# Mutating a minibinder against GFA

The target is glutathione-dependent formaldehyde-activating protein (GFA) from Burkholderiales.

Target sequence: MRVPSTPPPYTGACLCGKVQYELTGWPITYYACHCTDCQRRSGAAMRLAMWVERSALTVKQGSPELRTFSFGEGRHRRAKICVDCDTRLWAEPEDKPELAILLPGTLHNHREFEPVAHLWTRSALPWVTIPAGAKQYDTGPADRMELVVLWRQATPTGWSAQNAT

Starting binder: DDENSADPALIAEVEAKVAEFGFSIRQPRLLFEIFEGTEADDNDEASMVKYYRFMRRLLRIAERFAQ

The predicted pose of the binder on its target:
Amino acid sequence: MRVPSTPPPYTGACLCGKVQYELTGWPITYYACHCTDCQRRSGAAMRLAMWVERSALTVKQGSPELRTFSFGEGRHRRAKICVDCDTRLWAEPEDKPELAILLPGTLHNHREFEPVAHLWTRSALPWVTIPAGAKQYDTGPADRMELVVLWRQATPTGWSAQNAT
Amino acid sequence: DDENSADPALIAEVEAKVAEFGFSIRQPRLLFEIFEGTEADDNDEASMVKYYRFMRRLLRIAERFAQ
């Protein structure tokens, strides 16, 4: 599995560069979801979810807007967005104030990361090849803590301890 | 027997395995808050029992994947 050459901090930005941020902690987990809802919401083959401690994200430049998206029947998401270029940077779940779900494509070193697991492979697009080394779930793990454990096992020694400083 | 009382054997099992898997001091409590939606409060014995049971569950998953 691909991992960065150096530990945090990392930097990221929106497409236009007006919003810039720093991630000071190693991710909690990183997975891809191929369910049809994730395909529709992202407008892409899959949704990439990088879980990070919310306090590890610091806006260094610009003012992203916290925007609420409603999906009906009380379902909604909140996300930090650059309103100038429409780049979504991370989601902020209301029910989990310690958590942010980073869109890893906004990290400058995003090409150095690889998701540890793929969820909902039963609905993955037929032309998408999922790496054999990644954990594959037909729908998902029976216990979502599996995603944290898999990520920790792929984490270089000592990098997760840096989140607590 | 008492579900709200900390079991010393459970505590010892969890503490030994936390060190083995390299969790920081704060990270297990962060994971507990994220997954269970509540705080591990040292002054609330019932919350600490839930915390140790959560950690045991997490560590047993880690053992299963480590084979």

Every gain, loss or lack of change described here, like every structure, is computed rather than measured.

1. What does A62V, in the binder's third helix, do? Prediction: it outperforms the starting design in silico and is carried forward. Valine, like alanine, rests on target Val149, and its extra bulk probably fills that hydrophobic spot better. Binder Phe23 also gains contact with target Val148, although binder Phe21 and Arg26 lose hydrogen bonds.

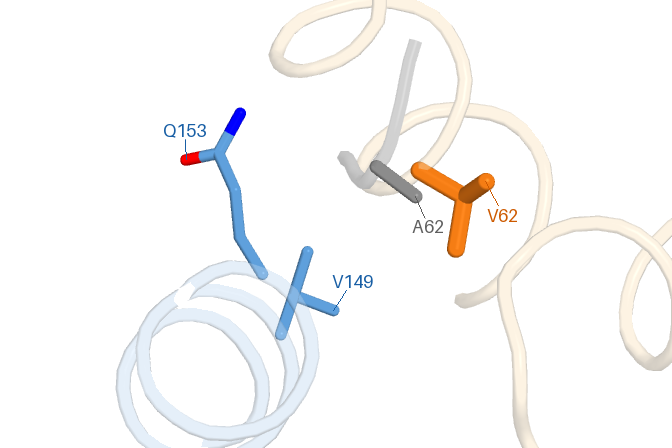
A62V beside target Val149 and Gln153, with the old side chain gray, the new one orange and target residues blue. Each close-up shows one of several predicted models, with close polar atoms joined by dashes; some don't hold up in repeat predictions, and the text doesn't count them.

2. What follows from Q27D+F35D+F65K? Prediction: the modelled interaction gets far weaker. No reliable binding pose emerges. Binder Gln27 was peripheral, but Phe35 lay against target Trp51, Arg144, Met145 and Val148, and binder Phe65 against target Glu146, Val149 and Leu150. Placing charges on these largely nonpolar surfaces is a plausible cause.

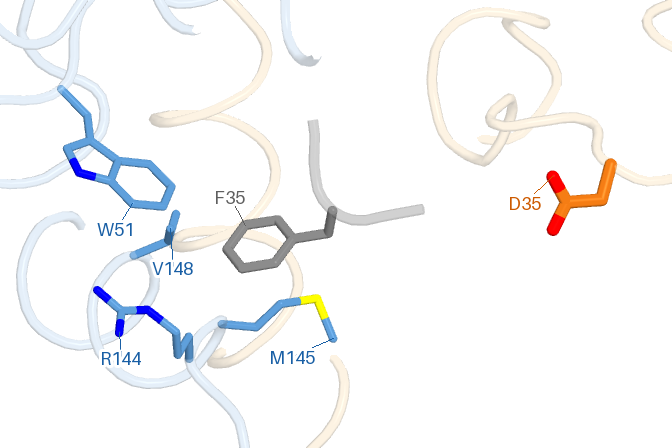
F35D, overlaid on the earlier pose, with target Trp51, Arg144, Met145 and Val148.

3. How does R26S+E33M+I61K fare? Prediction: it underperforms badly in silico. Binder Ser26 reduces a salt bridge with target Glu53 to a hydrogen bond, and binder Met33 leaves target Glu98. Binder Lys61 pairs with target Asp143 but gives up isoleucine's packing against Met145 and Glu146, while binder Arg64 loses its salt bridge. Any of these may contribute.

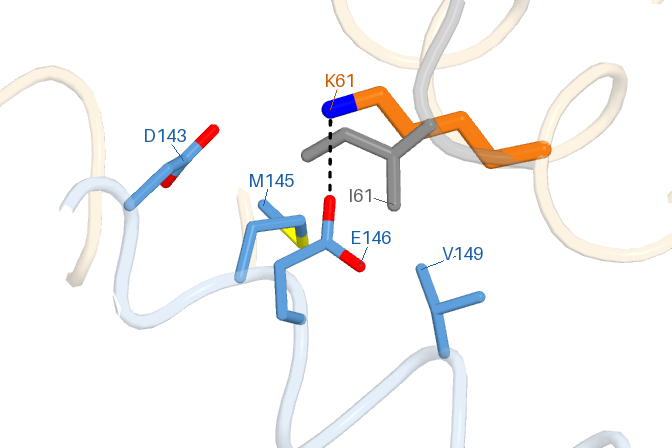
I61K with target Asp143, Met145, Glu146 and Val149.

4. What about F23Y+V62A? Prediction: the modelled interaction weakens. In the binder's loop, Phe23 touched target Val148, Val149 and Arg152, whereas tyrosine finds no lasting contact. V62A also undoes the gain from trial 1, so the added hydroxyl cannot take all the blame.

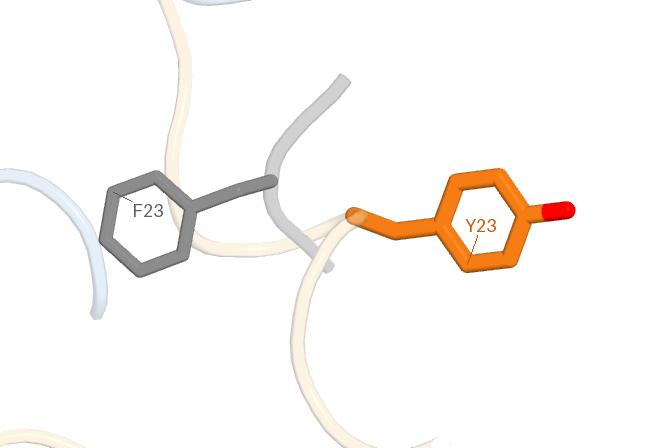
F23Y, with the old binder superimposed on the new pose.

5. How does F23L+S24W+F54I compare with the best design so far? Prediction: it underperforms by a wide margin in silico. Binder Leu23 keeps target Arg152 but loses Val148 and Val149, and binder Ile54 only grazes target Met145. Binder Trp24 adds contact with target Ser160, apparently too little to offset the lost hydrophobic packing.

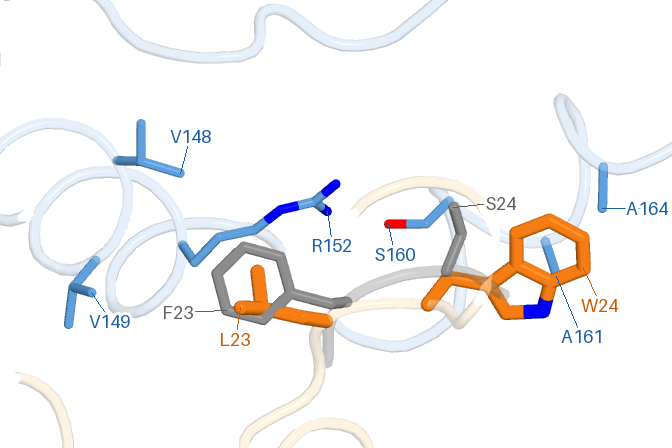
S24W+F23L with target Val148, Val149, Arg152, Ser160 and Ala164.

6. What happens with V18L+F65L? Prediction: the modelled interaction gets stronger, and both mutations are kept. Binder position 18 has no stable target contact before or after. Binder Leu65, like phenylalanine, sits on target Glu146, Val149 and Leu150, with a backbone hydrogen bond to Gln153. The contacts do not explain the gain.

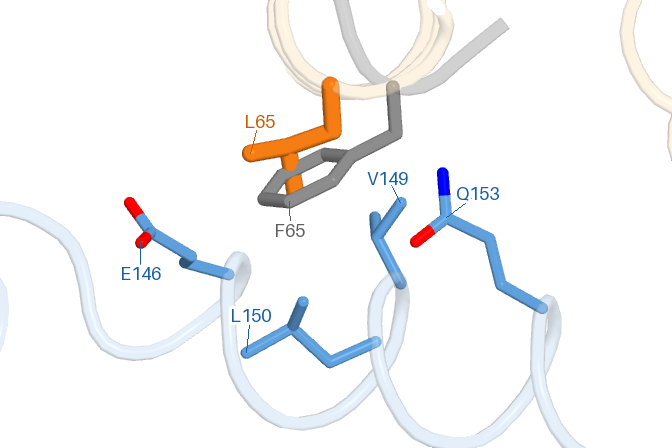
F65L with target Glu146, Val149, Leu150 and Gln153.

7. What is the effect of L30Y+F35M+A66L? Prediction: this variant underperforms in silico. Binder Tyr30 hydrogen-bonds to target Glu53, which loses its salt bridge with binder Arg26. Binder Met35 trades target Arg144 and Val148 for Lys96, and binder Leu66 settles against target Val149 and Gln153. The losses seem to outweigh the additions.

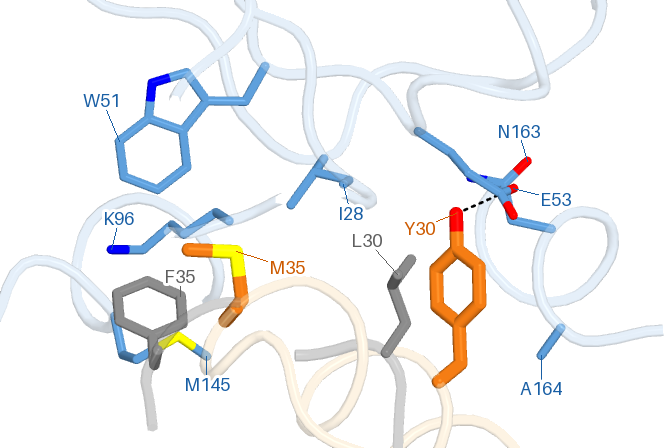
F35M+L30Y with target Ile28, Trp51, Glu53, Lys96 and Met145.

8. What does L65D do? Prediction: it weakens the modelled interaction. Binder Asp65 retains target Val149 and the backbone hydrogen bond to Gln153, but loses leucine's packing against Glu146 and Leu150. A short carboxylate probably suits neither that acidic neighbor nor the hydrophobic one.

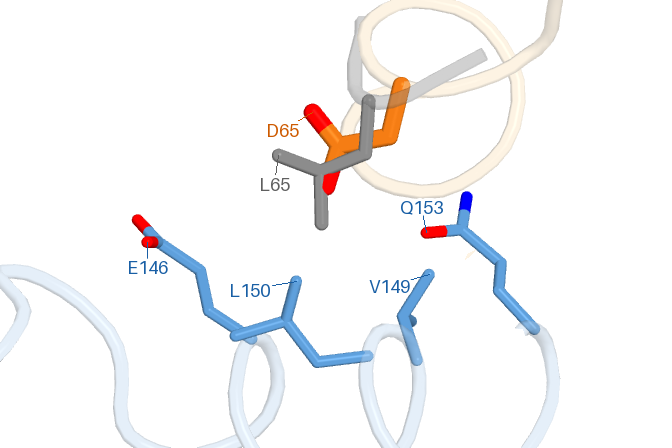
L65D with target Glu146, Val149, Leu150 and Gln153.

9. How does R26N, in the binder's second helix, fare? Prediction: performance in silico is about the same, and the mutation is not kept. The salt bridge to target Glu53 disappears and asparagine makes no steady replacement, suggesting that this charge pair is dispensable.

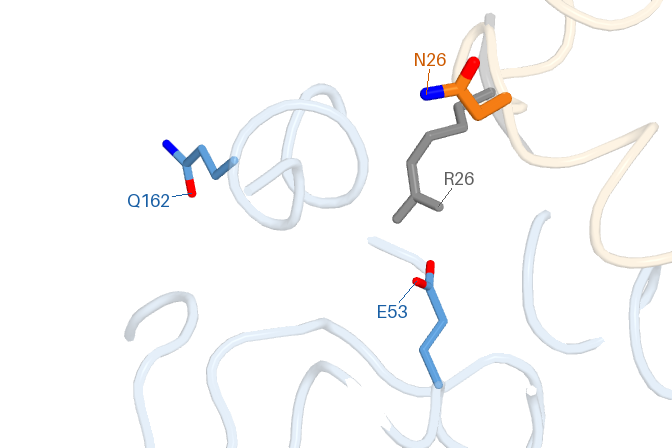
R26N with target Glu53 and Gln162.

10. What follows from S24N+I34T? Prediction: the modelled interaction becomes much weaker. Binder Ile34 lay against target Lys96 and Leu99, but the smaller, more polar threonine reaches only Lys96, and binder Phe35 loses target Val148. That thinner packing is the likelier cause, though binder Asn24, now against target Ala164, may contribute.

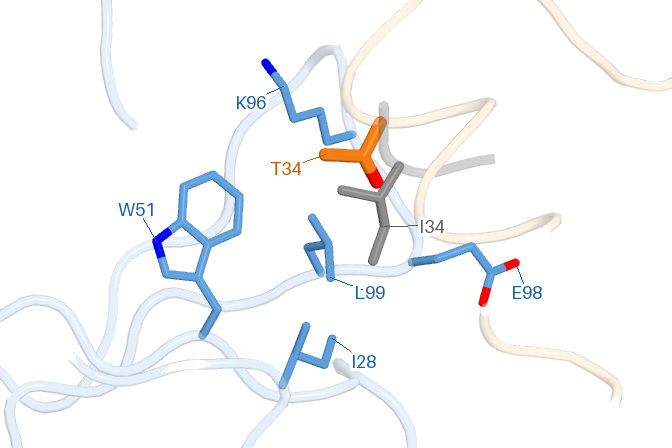
I34T with target Ile28, Trp51, Lys96, Glu98 and Leu99.

11. What about L30G+R57D? Prediction: it underperforms severely in silico. The binder can no longer be placed with confidence. Glycine removes the side chain that met target Glu53 and Glu98, and may loosen the binder's second helix. Aspartate replaces binder Arg57's salt bridge to target Asp143 with possible repulsion.

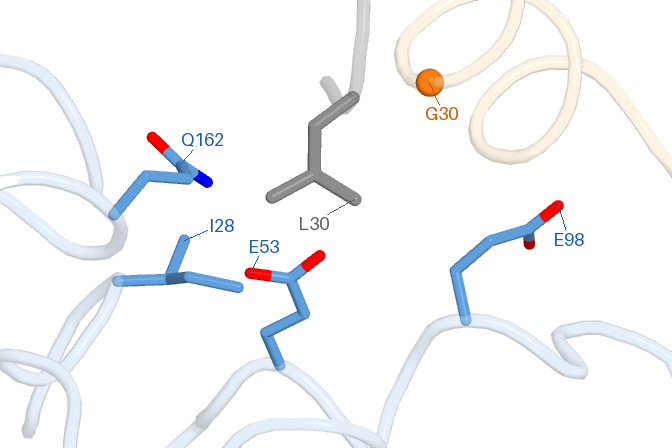
L30G, overlaid on the earlier pose, with target Ile28, Glu53, Glu98 and Gln162.

12. What does L30Y do alone? Prediction: the modelled interaction is essentially unchanged, so leucine stays. Binder Tyr30 hydrogen-bonds to target Glu53 and exchanges Glu98 for Trp159, while binder Arg26 loses its salt bridge. This apparently even trade points to F35M, A66L or the combination as the problem in trial 7.

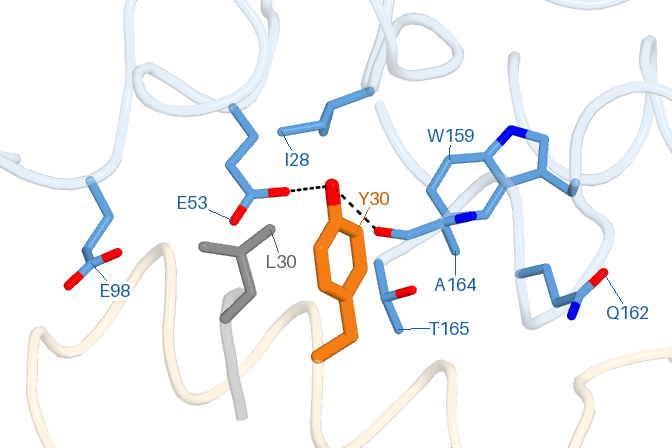
L30Y with target Ile28, Glu53, Glu98 and Trp159.

13. What is the effect of F21N, in the binder's first helix? Prediction: it roughly ties the best design so far in silico and is not adopted. Both side chains merely brush target Arg152, so the ring probably adds little to the interface.

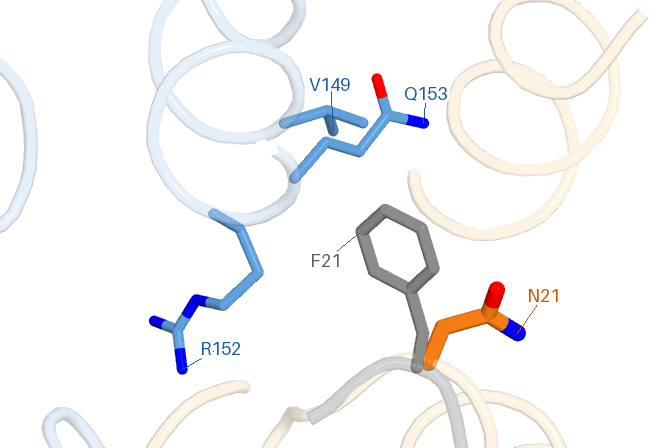
F21N with target Val149, Arg152 and Gln153.

14. How does F21S+F54Y+L58W fare? Prediction: the result is a far weaker modelled interaction. Binder Ser21 loses a marginal contact, while Tyr54 and Trp58 both stay on target Met145. The tryptophan also reaches target Val149, but binder Leu31 loses target Val148. Larger side chains may crowd the interface, although the contacts do not settle this.

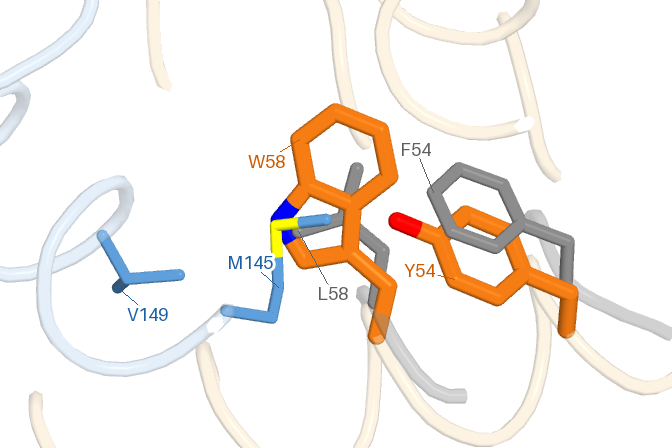
L58W+F54Y with target Met145 and Val149.

15. What happens with L30F+R57V? Prediction: the pair underperforms in silico. Binder Phe30 keeps leucine's partners and adds target Ile28. Binder Val57 touches target Met145 but cannot form arginine's salt bridge to Asp143. Since position 30 tolerates a ring in trial 12, the missing arginine is the stronger suspect.

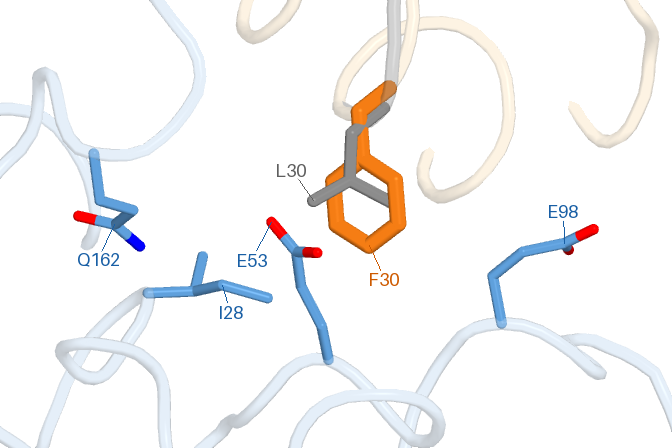
L30F with target Ile28, Glu53, Glu98 and Gln162.

16. What follows from L31R+R57E? Prediction: the modelled interaction weakens sharply. There is no trustworthy pose to inspect. Binder Leu31 lay on target Met145 and Val148, an unlikely home for a charge, and binder Glu57 would face the similarly charged target Asp143. Either mutation could be responsible.

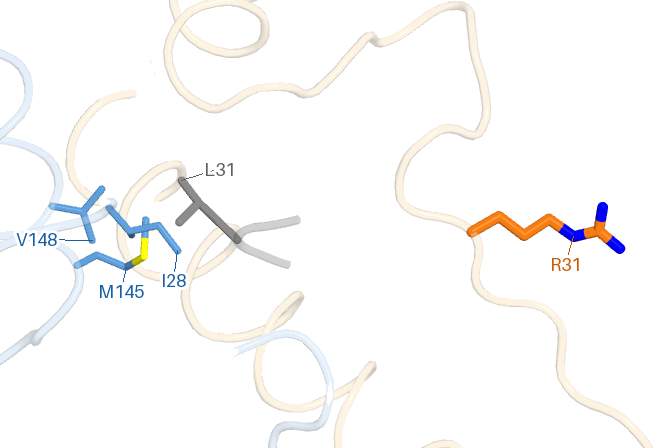
L31R, overlaid on the earlier pose, with target Ile28, Met145 and Val148.

17. What does E33N do? Prediction: it makes little difference in silico and is set aside. Binder Asn33 still touches target Glu98, without glutamate's negative charge. However, binder Glu39 now approaches that same residue, perhaps offsetting any relief from repulsion.

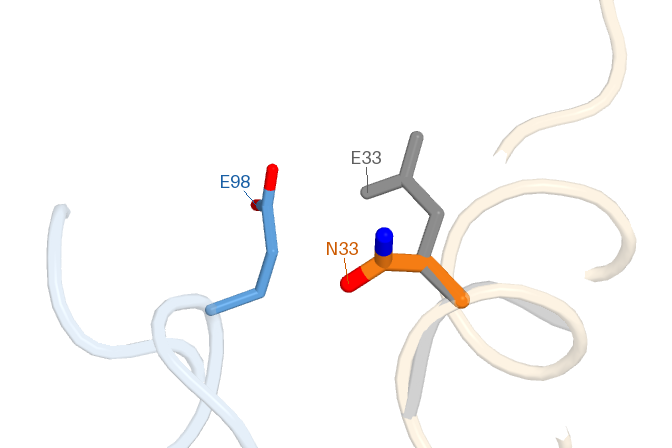
E33N with target Glu98.

18. How does A19G+Q27D+E33A fare? Prediction: it outperforms the best design so far in silico, and all three mutations are kept. Where binder Gln27 only skimmed target Arg152, aspartate forms a salt bridge. Binder Ala33 touches target Glu98 without a charge, and binder position 19 stays off the interface. The new bridge is a plausible, though not isolated, cause, which also suggests that trial 2 suffers from its other mutations.

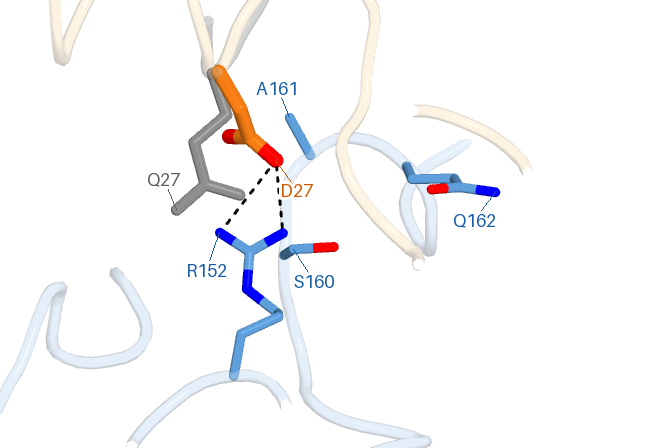
Q27D with target Arg152, Ser160, Ala161 and Gln162.

The best design overall comes from trial 18. It carries V18L+A19G+Q27D+E33A+A62V+F65L, far outperforms the start in silico, and has a confidently predicted interface.

Final binder: DDENSADPALIAEVEAKLGEFGFSIRDPRLLFAIFEGTEADDNDEASMVKYYRFMRRLLRIVERLAQ

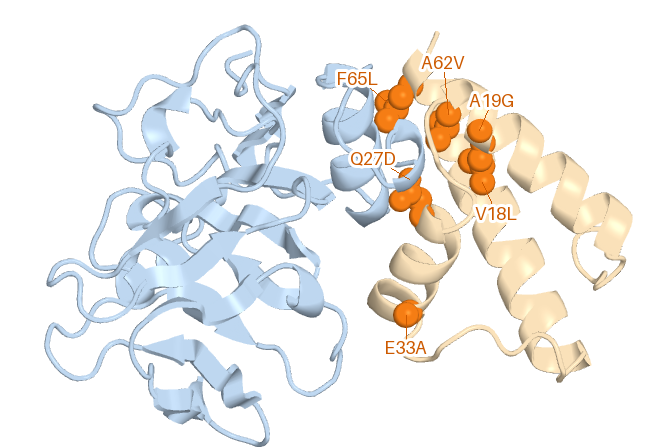
The whole final complex, with the target pale blue, the binder pale orange and side chains that differ from the start as orange spheres.

The predictions favor a binder that covers the target's Met145, Val148, Val149 and Leu150, along with Trp51 and Leu99, with hydrophobic side chains. In the binder these come from Phe23 in the loop, Leu31, Ile34 and Phe35 in the second helix, and Phe54, Leu58, Ile61, Val62 and Leu65 in the third. Single mutations support valine over alanine at 62 and leucine over aspartate at 65; the other preferences are inferred from combinations.

Around that patch, the predictions favor complementary charges: binder Arg57 with target Asp143, binder Asp27 with target Arg152, and possibly binder Arg64 with target Glu146. Binder positions 21, 26, 30 and 33 each tolerate a substitution. The changes that appear best avoided are charged or polar residues at 31, 34, 35, 61 and 65, an acid at 57, and enlarging 54 and 58 together.